# Substitutions in a minibinder directed at a GFA family protein

The target is a GFA family protein from Pseudomonadota.

Target sequence: MKQLKGACLCGAVEYTIPDALRYAGYCHCSECRRFSGSASSAFGGIPKERFRLLKGEHAIRHYAKSAATVLAFCGTCGSSLYADKPQRGMLHLRLGSLLDEPSLAPQAHAHVASKAAWHEIGDDLPRFDGPSNLSQRAAPAG

Starting minibinder, 68 residues: SFGERLLEIMKGMSDDEQLNFLKEILDIVTKEFNRLKAAGAPQAEIDRAERMRKVTEAYIDMLLFFDQ

The predicted pose of the binder on its target:
Amino acid sequence: MKQLKGACLCGAVEYTIPDALRYAGYCHCSECRRFSGSASSAFGGIPKERFRLLKGEHAIRHYAKSAATVLAFCGTCGSSLYADKPQRGMLHLRLGSLLDEPSLAPQAHAHVASKAAWHEIGDDLPRFDGPSNLSQRAAPAG
Amino acid sequence: SFGERLLEIMKGMSDDEQLNFLKEILDIVTKEFNRLKAAGAPQAEIDRAERMRKVTEAYIDMLLFFDQ
């Protein structure tokens, strides 16, 4: 399986994942915008056990946003790296921290009801306003 | 259909309950798929089991995608 390298800006943290993201997208919720410092978080989901830290175990800092979500970033340069979902066994990796290009591109925009007013989405990907039941997510609104 | 029946059963469940339910279903349909393959069952039975597995996986991934 092809391996993708990632790093924080300063290089103190380096990691690999296999080129096997389960899903990828853009999240426009306010928390994702604030943690990434951007109009959205470009994220990819991967099982936590597939993430391999190569360097920087002591440089990574964590912020427990809730019992469900622990945010990880580089304590030296502040680069946003991933959200850990401990009860799901998943990481939502910040795609901007990858140095290699994943084969799976973002598939949709989540939580668009929280999109920053100054940002315009420039692609034709499906947009979802916010949390909705699985039926709505499985069958896009017409 | 199988997918529609899953959605009906999950109606009113929280996201946590839906994920737990779907993980149990995935285990069941994956074991059945593997059993049918190993037994050399008719291809139509193997295909139906694989379709059930793929629908279940898709629902899990959808829940995880929106869990920000």
């Amino acid at each position: 399986m092809k391996q993708l390298k990632g790093a924080c800006l300063c290089g103190a943290v380096e990691y690999t994942i296999p080129d096997a993201l389960r899903y990828a997208g853009y999240c426009h919720c306010s928390e994702c915008r604030r943690f990434s410092g951007s109009a959205s978080s470009a994220f990819g989901g991967i099982p936590k056990e597939r993430f391999r830290l190569l360097k920087g175990e002591h440089a990574i800092r964590h912020y427990a946003k809730s019992a469900a979500t622990v945010l990880a970033f580089c304590g030296t340069c502040g680069s946003s790296l991933y959200a850990d979902k401990p009860q799901r066994g998943m990481l939502h990796l910040r795609l901007g921290s990858l140095l290699d290009e994943p084969s799976l591109a973002p598939q949709a925009h989540a939580h668009v009801a929280s999109k920053a007013a100054w940002h315009e989405i420039g692609d034709d990907l499906p947009r979802f306003d916010g949390p909705s039941n699985l039926s709505q997510r499985a069958a896009p609104a017409g | 259909s199988f997918g529609e029946r899953l959605l009906e059963i999950m109606k009113g469940m929280s996201d946590d309950e839906q994920l737990n339910f779907l993980k149990e279903i995935l285990d069941i349909v994956t074991k059945e798929f593997n059993r049918l393959k190993a037994a050399g069952a008719p291809q139509a039975e193997i295909d139906r089991a694989e379709r059930m597995r793929k629908v279940t996986e898709a629902y899990i991934d959808m829940l995880l995608f929106f869990d920000q």

All structures and binding outcomes here are computed predictions, and none has been checked by experiment.

(1) The first variant carries Leu19Tyr in helix 2 of the binder, where the leucine rests against target Arg88. With this substitution, predicted binding comes out stronger than for the starting design, and the variant becomes the incumbent, the design on which further changes are made. Tyr19 meets the same arginine, and its aromatic ring may be a better partner for the flat, positively charged guanidinium group.

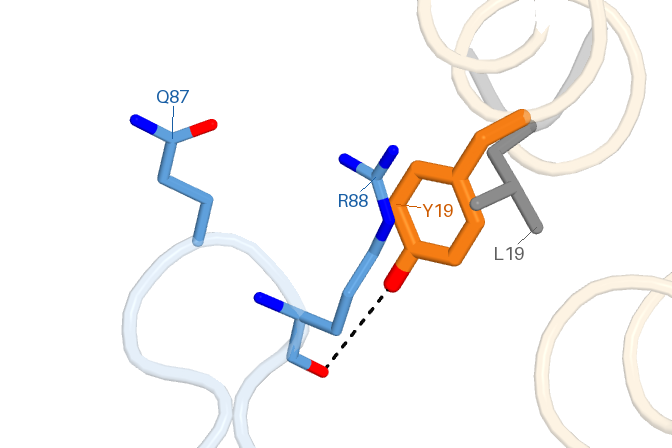
Leu19Tyr beside target Gln87 and Arg88, with the old side chain in gray, the new one in orange and target residues in blue. In every panel, a dashed line is a polar contact in that particular model; the text follows the consensus of the predictions, so the two can differ.

(2) Ile60Thr, Leu64Tyr and Phe65Ala alter helix 3. Ile60 grazes target Arg22, while Leu64 contacts target Tyr23, Arg88 and Met90 and makes a backbone hydrogen bond to His92. Phe65 covers target Tyr23, Ala24, Gly25, Phe43, Ala108 and Ala110. The model suggests that these substitutions leave affinity far lower than before, and they are discarded. No reliable bound arrangement emerges. Loss of the phenyl ring from a largely nonpolar patch is a plausible cause, although this variant does not isolate it.

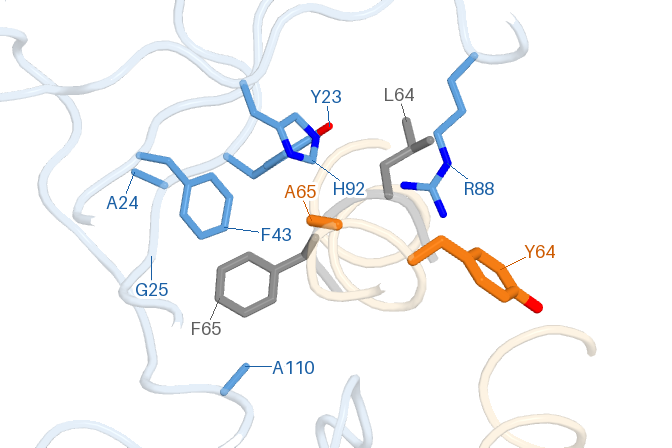
Phe65Ala and Leu64Tyr among target residues including Tyr23, Phe43, Arg88 and His92.

(3) This variant combines Asp15Ala, Phe66Tyr and Asp67Glu. Asp15, in helix 2, brushes target Arg88 and Ser132. Phe66, at the end of helix 3, lies against target Ala110, Phe128 and Ser132, with a backbone hydrogen bond to His111. Asp67, in the tail, forms salt bridges with target Lys85 and Arg88. The combination leaves predicted binding essentially unchanged and is not kept. Tyr66 retains most of the old contacts, while Glu67 keeps the Arg88 bridge and exchanges target Lys85 for a backbone bond to His92. Position 66 appears to tolerate another aromatic ring.

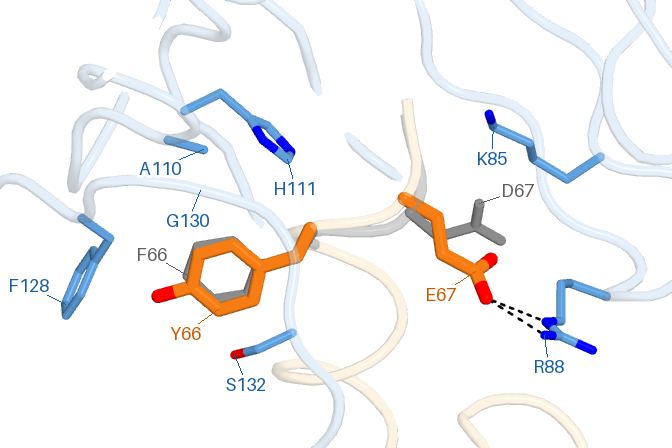
Phe66Tyr and Asp67Glu with target residues including Lys85, Arg88, His111 and Phe128.

(4) Asp15Glu lengthens the acidic side chain at the fringe of target Arg88 and Ser132. Computed binding comes out about equal to that of the incumbent, which stays. Glu15 also reaches target Pro131 and Asn133, but all its contacts remain glancing, which may be why little changes.

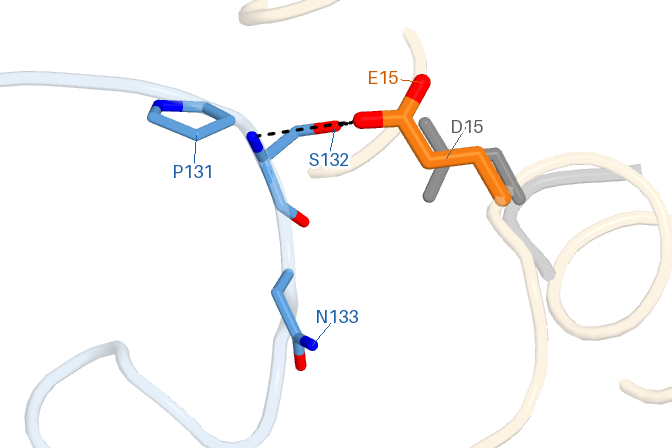
Asp15Glu near target Pro131, Ser132 and Asn133.

(5) Leu64Trp, Phe65Gln and Phe66Ile replace three consecutive residues that together span target Tyr23, Phe43, Met90, Ala110 and Phe128. The model suggests that affinity falls steeply, and the incumbent stands. The binder cannot be placed with confidence. Removing both phenyl rings and introducing a bulky indole could each disturb the fit.

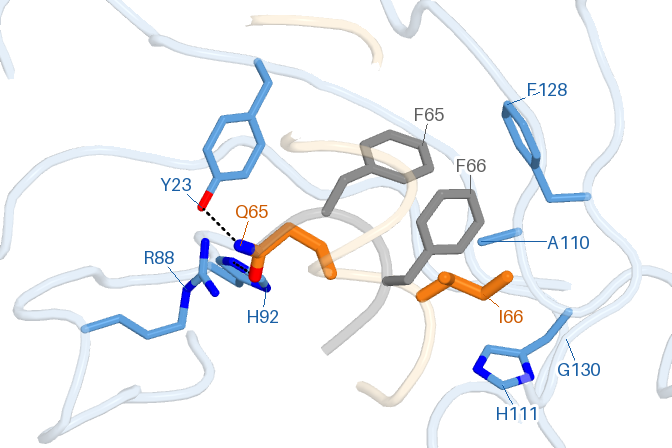
Phe65Gln and Phe66Ile with target residues including Tyr23, Ala110, His111 and Phe128.

(6) Met62Gln puts an amide in helix 3 where methionine touches target Leu134 and Arg137. The substitution leaves modelled binding about the same and is not adopted. Gln62 only skims target Ser132, Asn133 and Leu134, while binder Phe66 gains contact with target Pro131. The methionine's packing seems to contribute little.

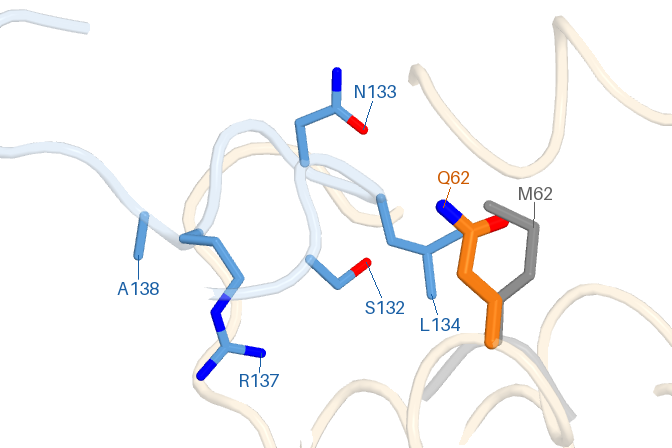
Met62Gln beside target Ser132, Asn133, Leu134, Arg137 and Ala138.

(7) Phe65Val shrinks the residue that spans the target patch around Tyr23, Phe43, Ala108 and Ala110. With valine, predicted binding comes out weaker than for the incumbent, so Phe65 is kept. Val65 reaches only target Tyr23 and Phe43, and binder Leu64 loses its contact with target Met90 and its bond to His92. The short, branched side chain probably underfills the site and unsettles its neighbor.

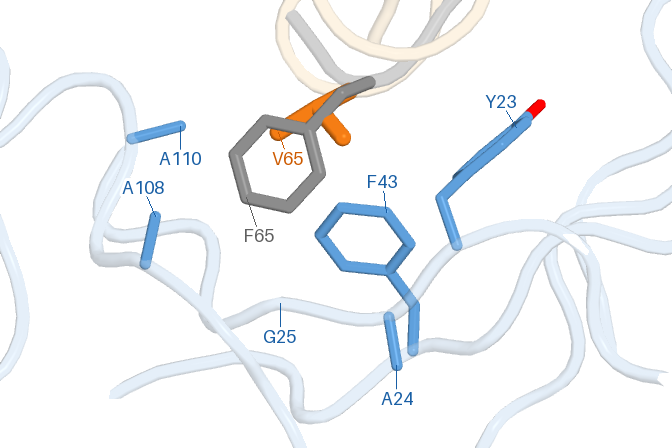
Phe65Val against target Tyr23, Ala24, Gly25, Phe43, Ala108 and Ala110.

(8) Asp15Glu returns together with Leu64Asn and Asp67Leu. All three original residues adjoin target Arg88: Asp15 marginally, Leu64 while also touching Tyr23 and Met90, and Asp67 while also pairing with Lys85. The model suggests that the substitutions leave affinity higher than before, and all three enter the new incumbent. Target Arg88 now has a salt bridge with Glu15, a hydrogen bond with Asn64 and nonpolar contact with Leu67. Elsewhere, binder Met10 and Met13 gain backbone hydrogen bonds to target Ser135 and Asn133, respectively, and binder Gln18 settles against Asn133. The gain may come from rearranging the partners of Arg88 and engaging this target loop more closely. Asp15Glu was neutral alone, and no single substitution can take the credit.

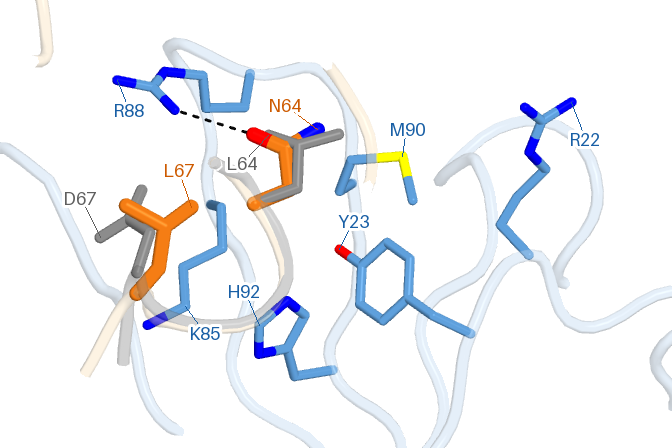
Leu64Asn and Asp67Leu with target residues including Tyr23, Lys85, Arg88 and His92.

(9) Phe65Ala, now alone, removes the ring that lies on target Tyr23, Gly25, Phe43, Ala108 and Ala110. It weakens predicted binding and is dropped. Of that patch, Ala65 touches only Tyr23, and binder Phe66 loses target Pro131. A new hydrogen bond from binder Gln18 to target Asn133 apparently cannot make up for the uncovered surface.

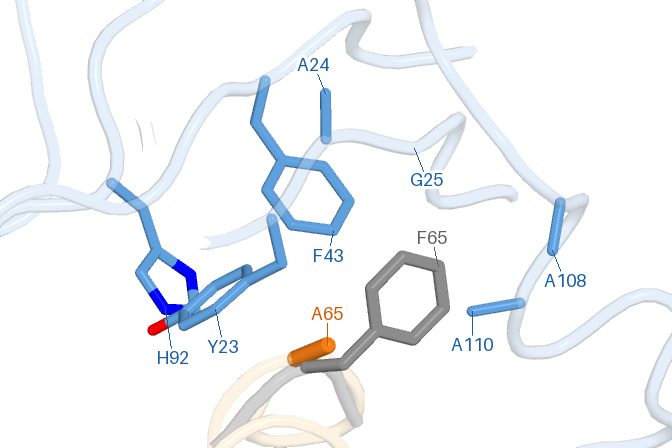
Phe65Ala with target residues including Tyr23, Phe43, Ala108 and Ala110.

(10) Asn64Phe, Phe65Glu and Gln68His come together. Asn64 hydrogen-bonds to target Arg88, and Phe65 occupies the nonpolar patch. The terminal Gln68 touches target Cys29 and His111, with backbone bonds to Lys65 and Lys85. Computed binding comes out far weaker than for the incumbent, which is retained. There is no dependable model of the complex. Burying a carboxylate at position 65 is likely to be costly, but the other substitutions may contribute.

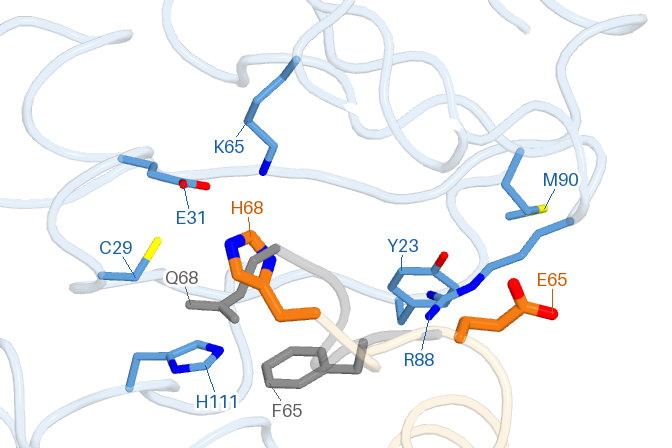
Gln68His and Phe65Glu with target residues including Tyr23, Cys29, Lys65 and His111.

(11) Phe65His exchanges the phenyl ring beside target Tyr23 and Phe43 for an imidazole. The model suggests that this leaves affinity far lower, and the variant is rejected. Its position on the target is uncertain, so contacts offer no explanation. Histidine is smaller and more polar than phenylalanine, which suggests that the site needs hydrophobicity and that aromaticity alone is insufficient.

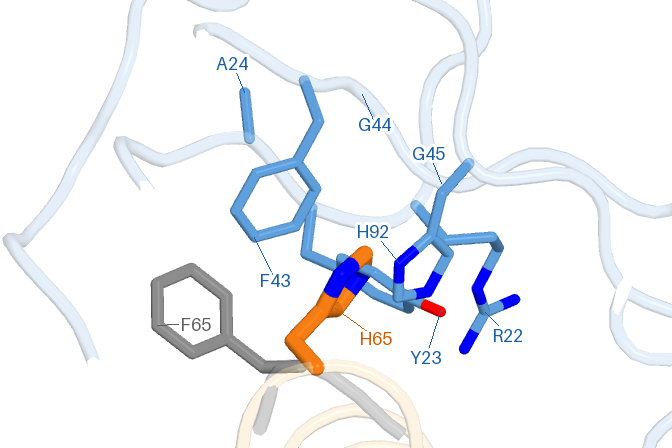
Phe65His, laid onto the incumbent's pose, with target residues including Tyr23, Ala24, Phe43 and His92.

(12) Met62Gln recurs in the current incumbent, where the methionine contacts only target Leu134. It again leaves predicted binding about unchanged and is not carried forward. Gln62 keeps that contact, while binder Glu15 and Phe66 lose their packing against target Ser132 and Pro131, respectively. Either side chain seems adequate here.

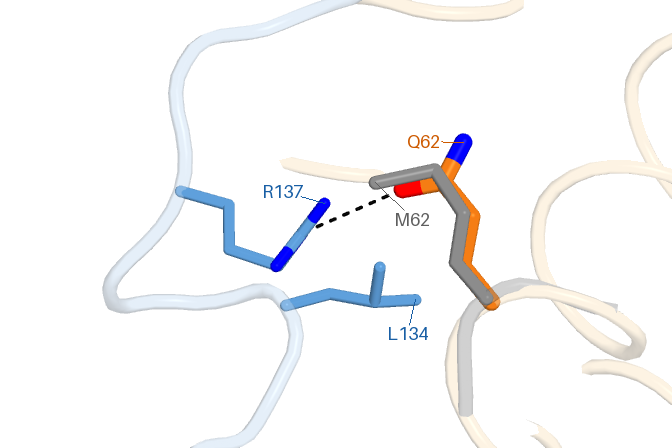
Met62Gln next to target Leu134 and Arg137.

(13) Tyr19Glu accompanies two reversions, Asn64Leu and Leu67Asp, and all three outgoing residues contact target Arg88. With these substitutions, modelled binding comes out far weaker, and the incumbent stays. Glu19 and Asp67 both form salt bridges with Arg88, but Glu15 loses its own, and the backbone bonds from binder Met10 and Met13 to the target loop disappear. The acids may compete for one arginine. This variant differs from variant 4 only at position 19, which suggests that losing tyrosine adds to the cost of the reversions.

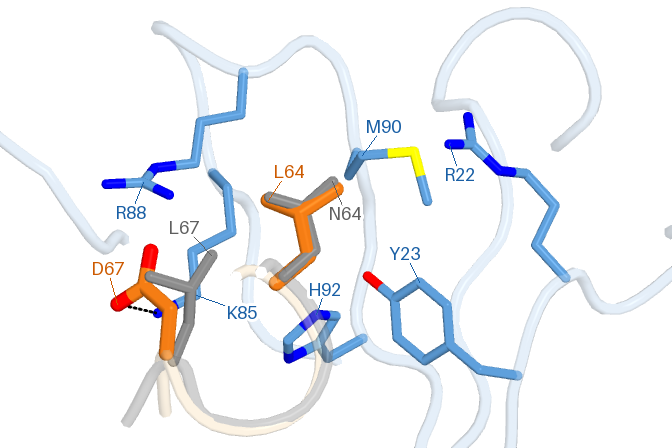
Asn64Leu and Leu67Asp with target residues including Tyr23, Lys85, Arg88 and His92.

(14) Asn64Val replaces the amide that lies against target Tyr23 and hydrogen-bonds to Arg88. The model puts affinity lower than before, so Asn64 remains. Val64 adds contact with target Met90 but cannot make the side-chain hydrogen bond. Binder Gln18, Phe66 and Leu67 also lose packing against target Asn133, Pro131 and Arg88, respectively. In this background, the polar link appears more valuable than extra nonpolar contact.

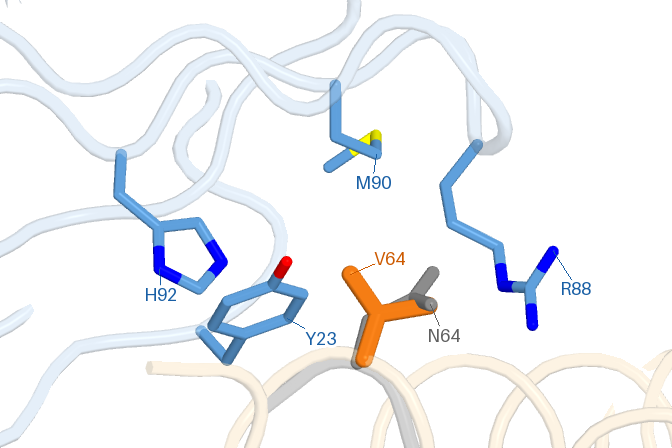
Asn64Val among target Tyr23, Arg88, Met90 and His92.

(15) Gln18Leu changes a helix 2 residue that touches target Asn133 and Leu134 and hydrogen-bonds to Ser135 and the Leu134 backbone. The substitution weakens predicted binding and is set aside. Leu18 makes no stable target contact, and the backbone bonds from binder Met10 and Met13 are lost too. The glutamine amide probably holds the target loop where those bonds can form.

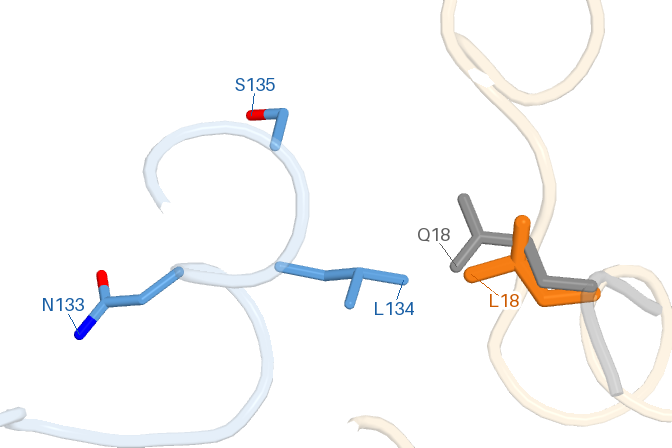
Gln18Leu beside target Asn133, Leu134 and Ser135.

(16) Tyr19Gln swaps the ring resting on target Arg88 for a flexible amide. With glutamine, computed binding comes out far weaker than for the incumbent, and Tyr19 stays. Gln19 still touches the arginine, but binder Met10 and Gln18 lose their hydrogen bonds to target Ser135, and Glu15 no longer lies against target Ser132. Since leucine also fares worse than tyrosine, the ring may help seat helix 2 against both the arginine and the loop.

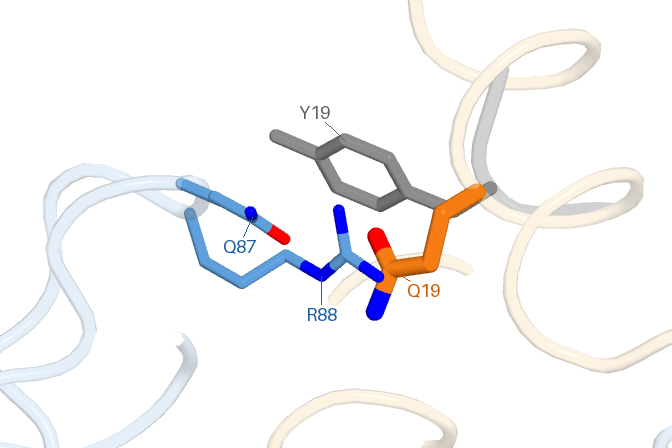
Tyr19Gln beside target Gln87 and Arg88.

(17) This variant carries Lys11Tyr, Asp61Ser and Phe66Val. Lys11, in a binder loop, scarcely reaches target Ser135. Asp61, in helix 3, forms a salt bridge with target Arg22 and touches Tyr23, while Phe66 contacts target Ala110, Phe128, Pro131 and Arg137. The model suggests that affinity ends up far lower, and none of the substitutions is kept. No trustworthy binding geometry results. Loss of the salt bridge, the ring or both could be responsible, and an effect of Tyr11 cannot be excluded.

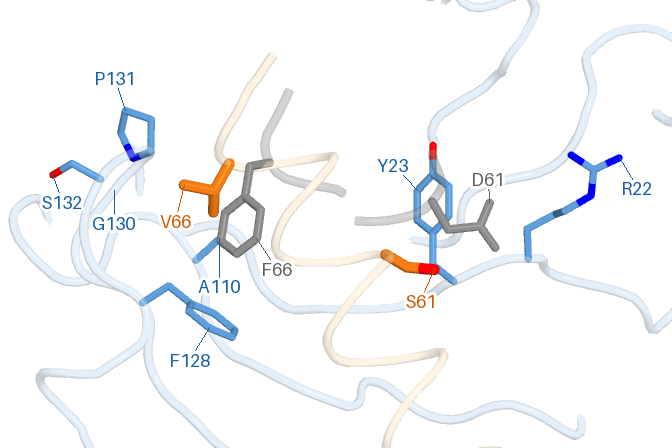
Phe66Val and Asp61Ser with target residues including Arg22, Tyr23, Phe128 and Pro131.

(18) Glu15Gly, Phe65Leu and Phe66Leu replace an acid paired with target Arg88 and the two rings that share target Ala110. Together they weaken predicted binding, and the incumbent stands. Gly15 has no salt bridge. Leu65 retains target Tyr23 and Phe43, and Leu66 retains target Phe128, but neither reaches Ala110. Binder Met10 also loses its hold on the target loop. Leucine seems an incomplete stand-in for the rings, although glycine could also loosen helix 2.

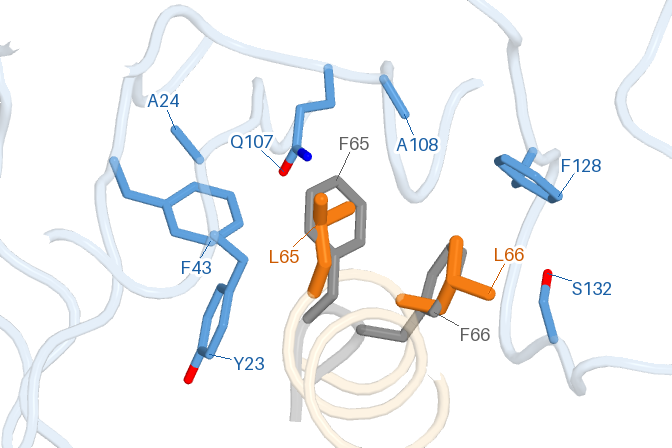
Phe65Leu and Phe66Leu with target residues including Tyr23, Phe43, Gln107 and Phe128.

The best design overall is variant 8, which carries Asp15Glu, Leu19Tyr, Leu64Asn and Asp67Leu. It is predicted to bind far more strongly than the starting design, and its interface is modelled with confidence.

Final sequence: SFGERLLEIMKGMSEDEQYNFLKEILDIVTKEFNRLKAAGAPQAEIDRAERMRKVTEAYIDMLNFFLQ

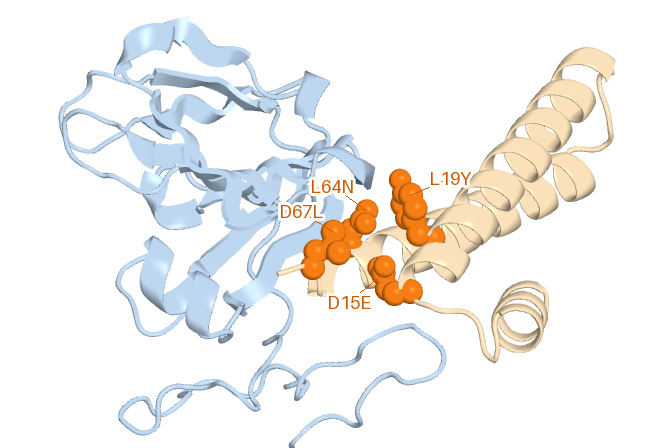
The final complex, with the target in pale blue, the binder in pale orange and the side chains that differ from the start as orange spheres.

The predictions favor a binder that presents large hydrophobic rings at the end of helix 3. Phe65, on the target patch around Tyr23, Phe43, Ala108 and Ala110, is the clearest requirement, since alanine, valine and especially histidine each lower predicted affinity. Position 66, beside target Phe128, appears to suit phenylalanine or tyrosine, although it is only changed in combination.

Around target Arg88, the predictions favor varied partners: tyrosine at binder position 19, a hydrogen-bonding asparagine at 64, and acids at 15 and 16, accompanied by leucine at 67. The target loop from Ser132 to Ser135 is best engaged by the amide of binder Gln18 and the backbone bonds of Met10 and Met13. Binder position 62 accepts methionine or glutamine, while Asp16, Asp61 and Gln68 make polar contacts whose individual worth is untested. The changes to avoid are small or polar residues at 65, loss of the ring at 19, and aliphatic replacements for the amides at 18 and 64. Additional salt bridges to target Arg88 do not by themselves ensure stronger predicted binding.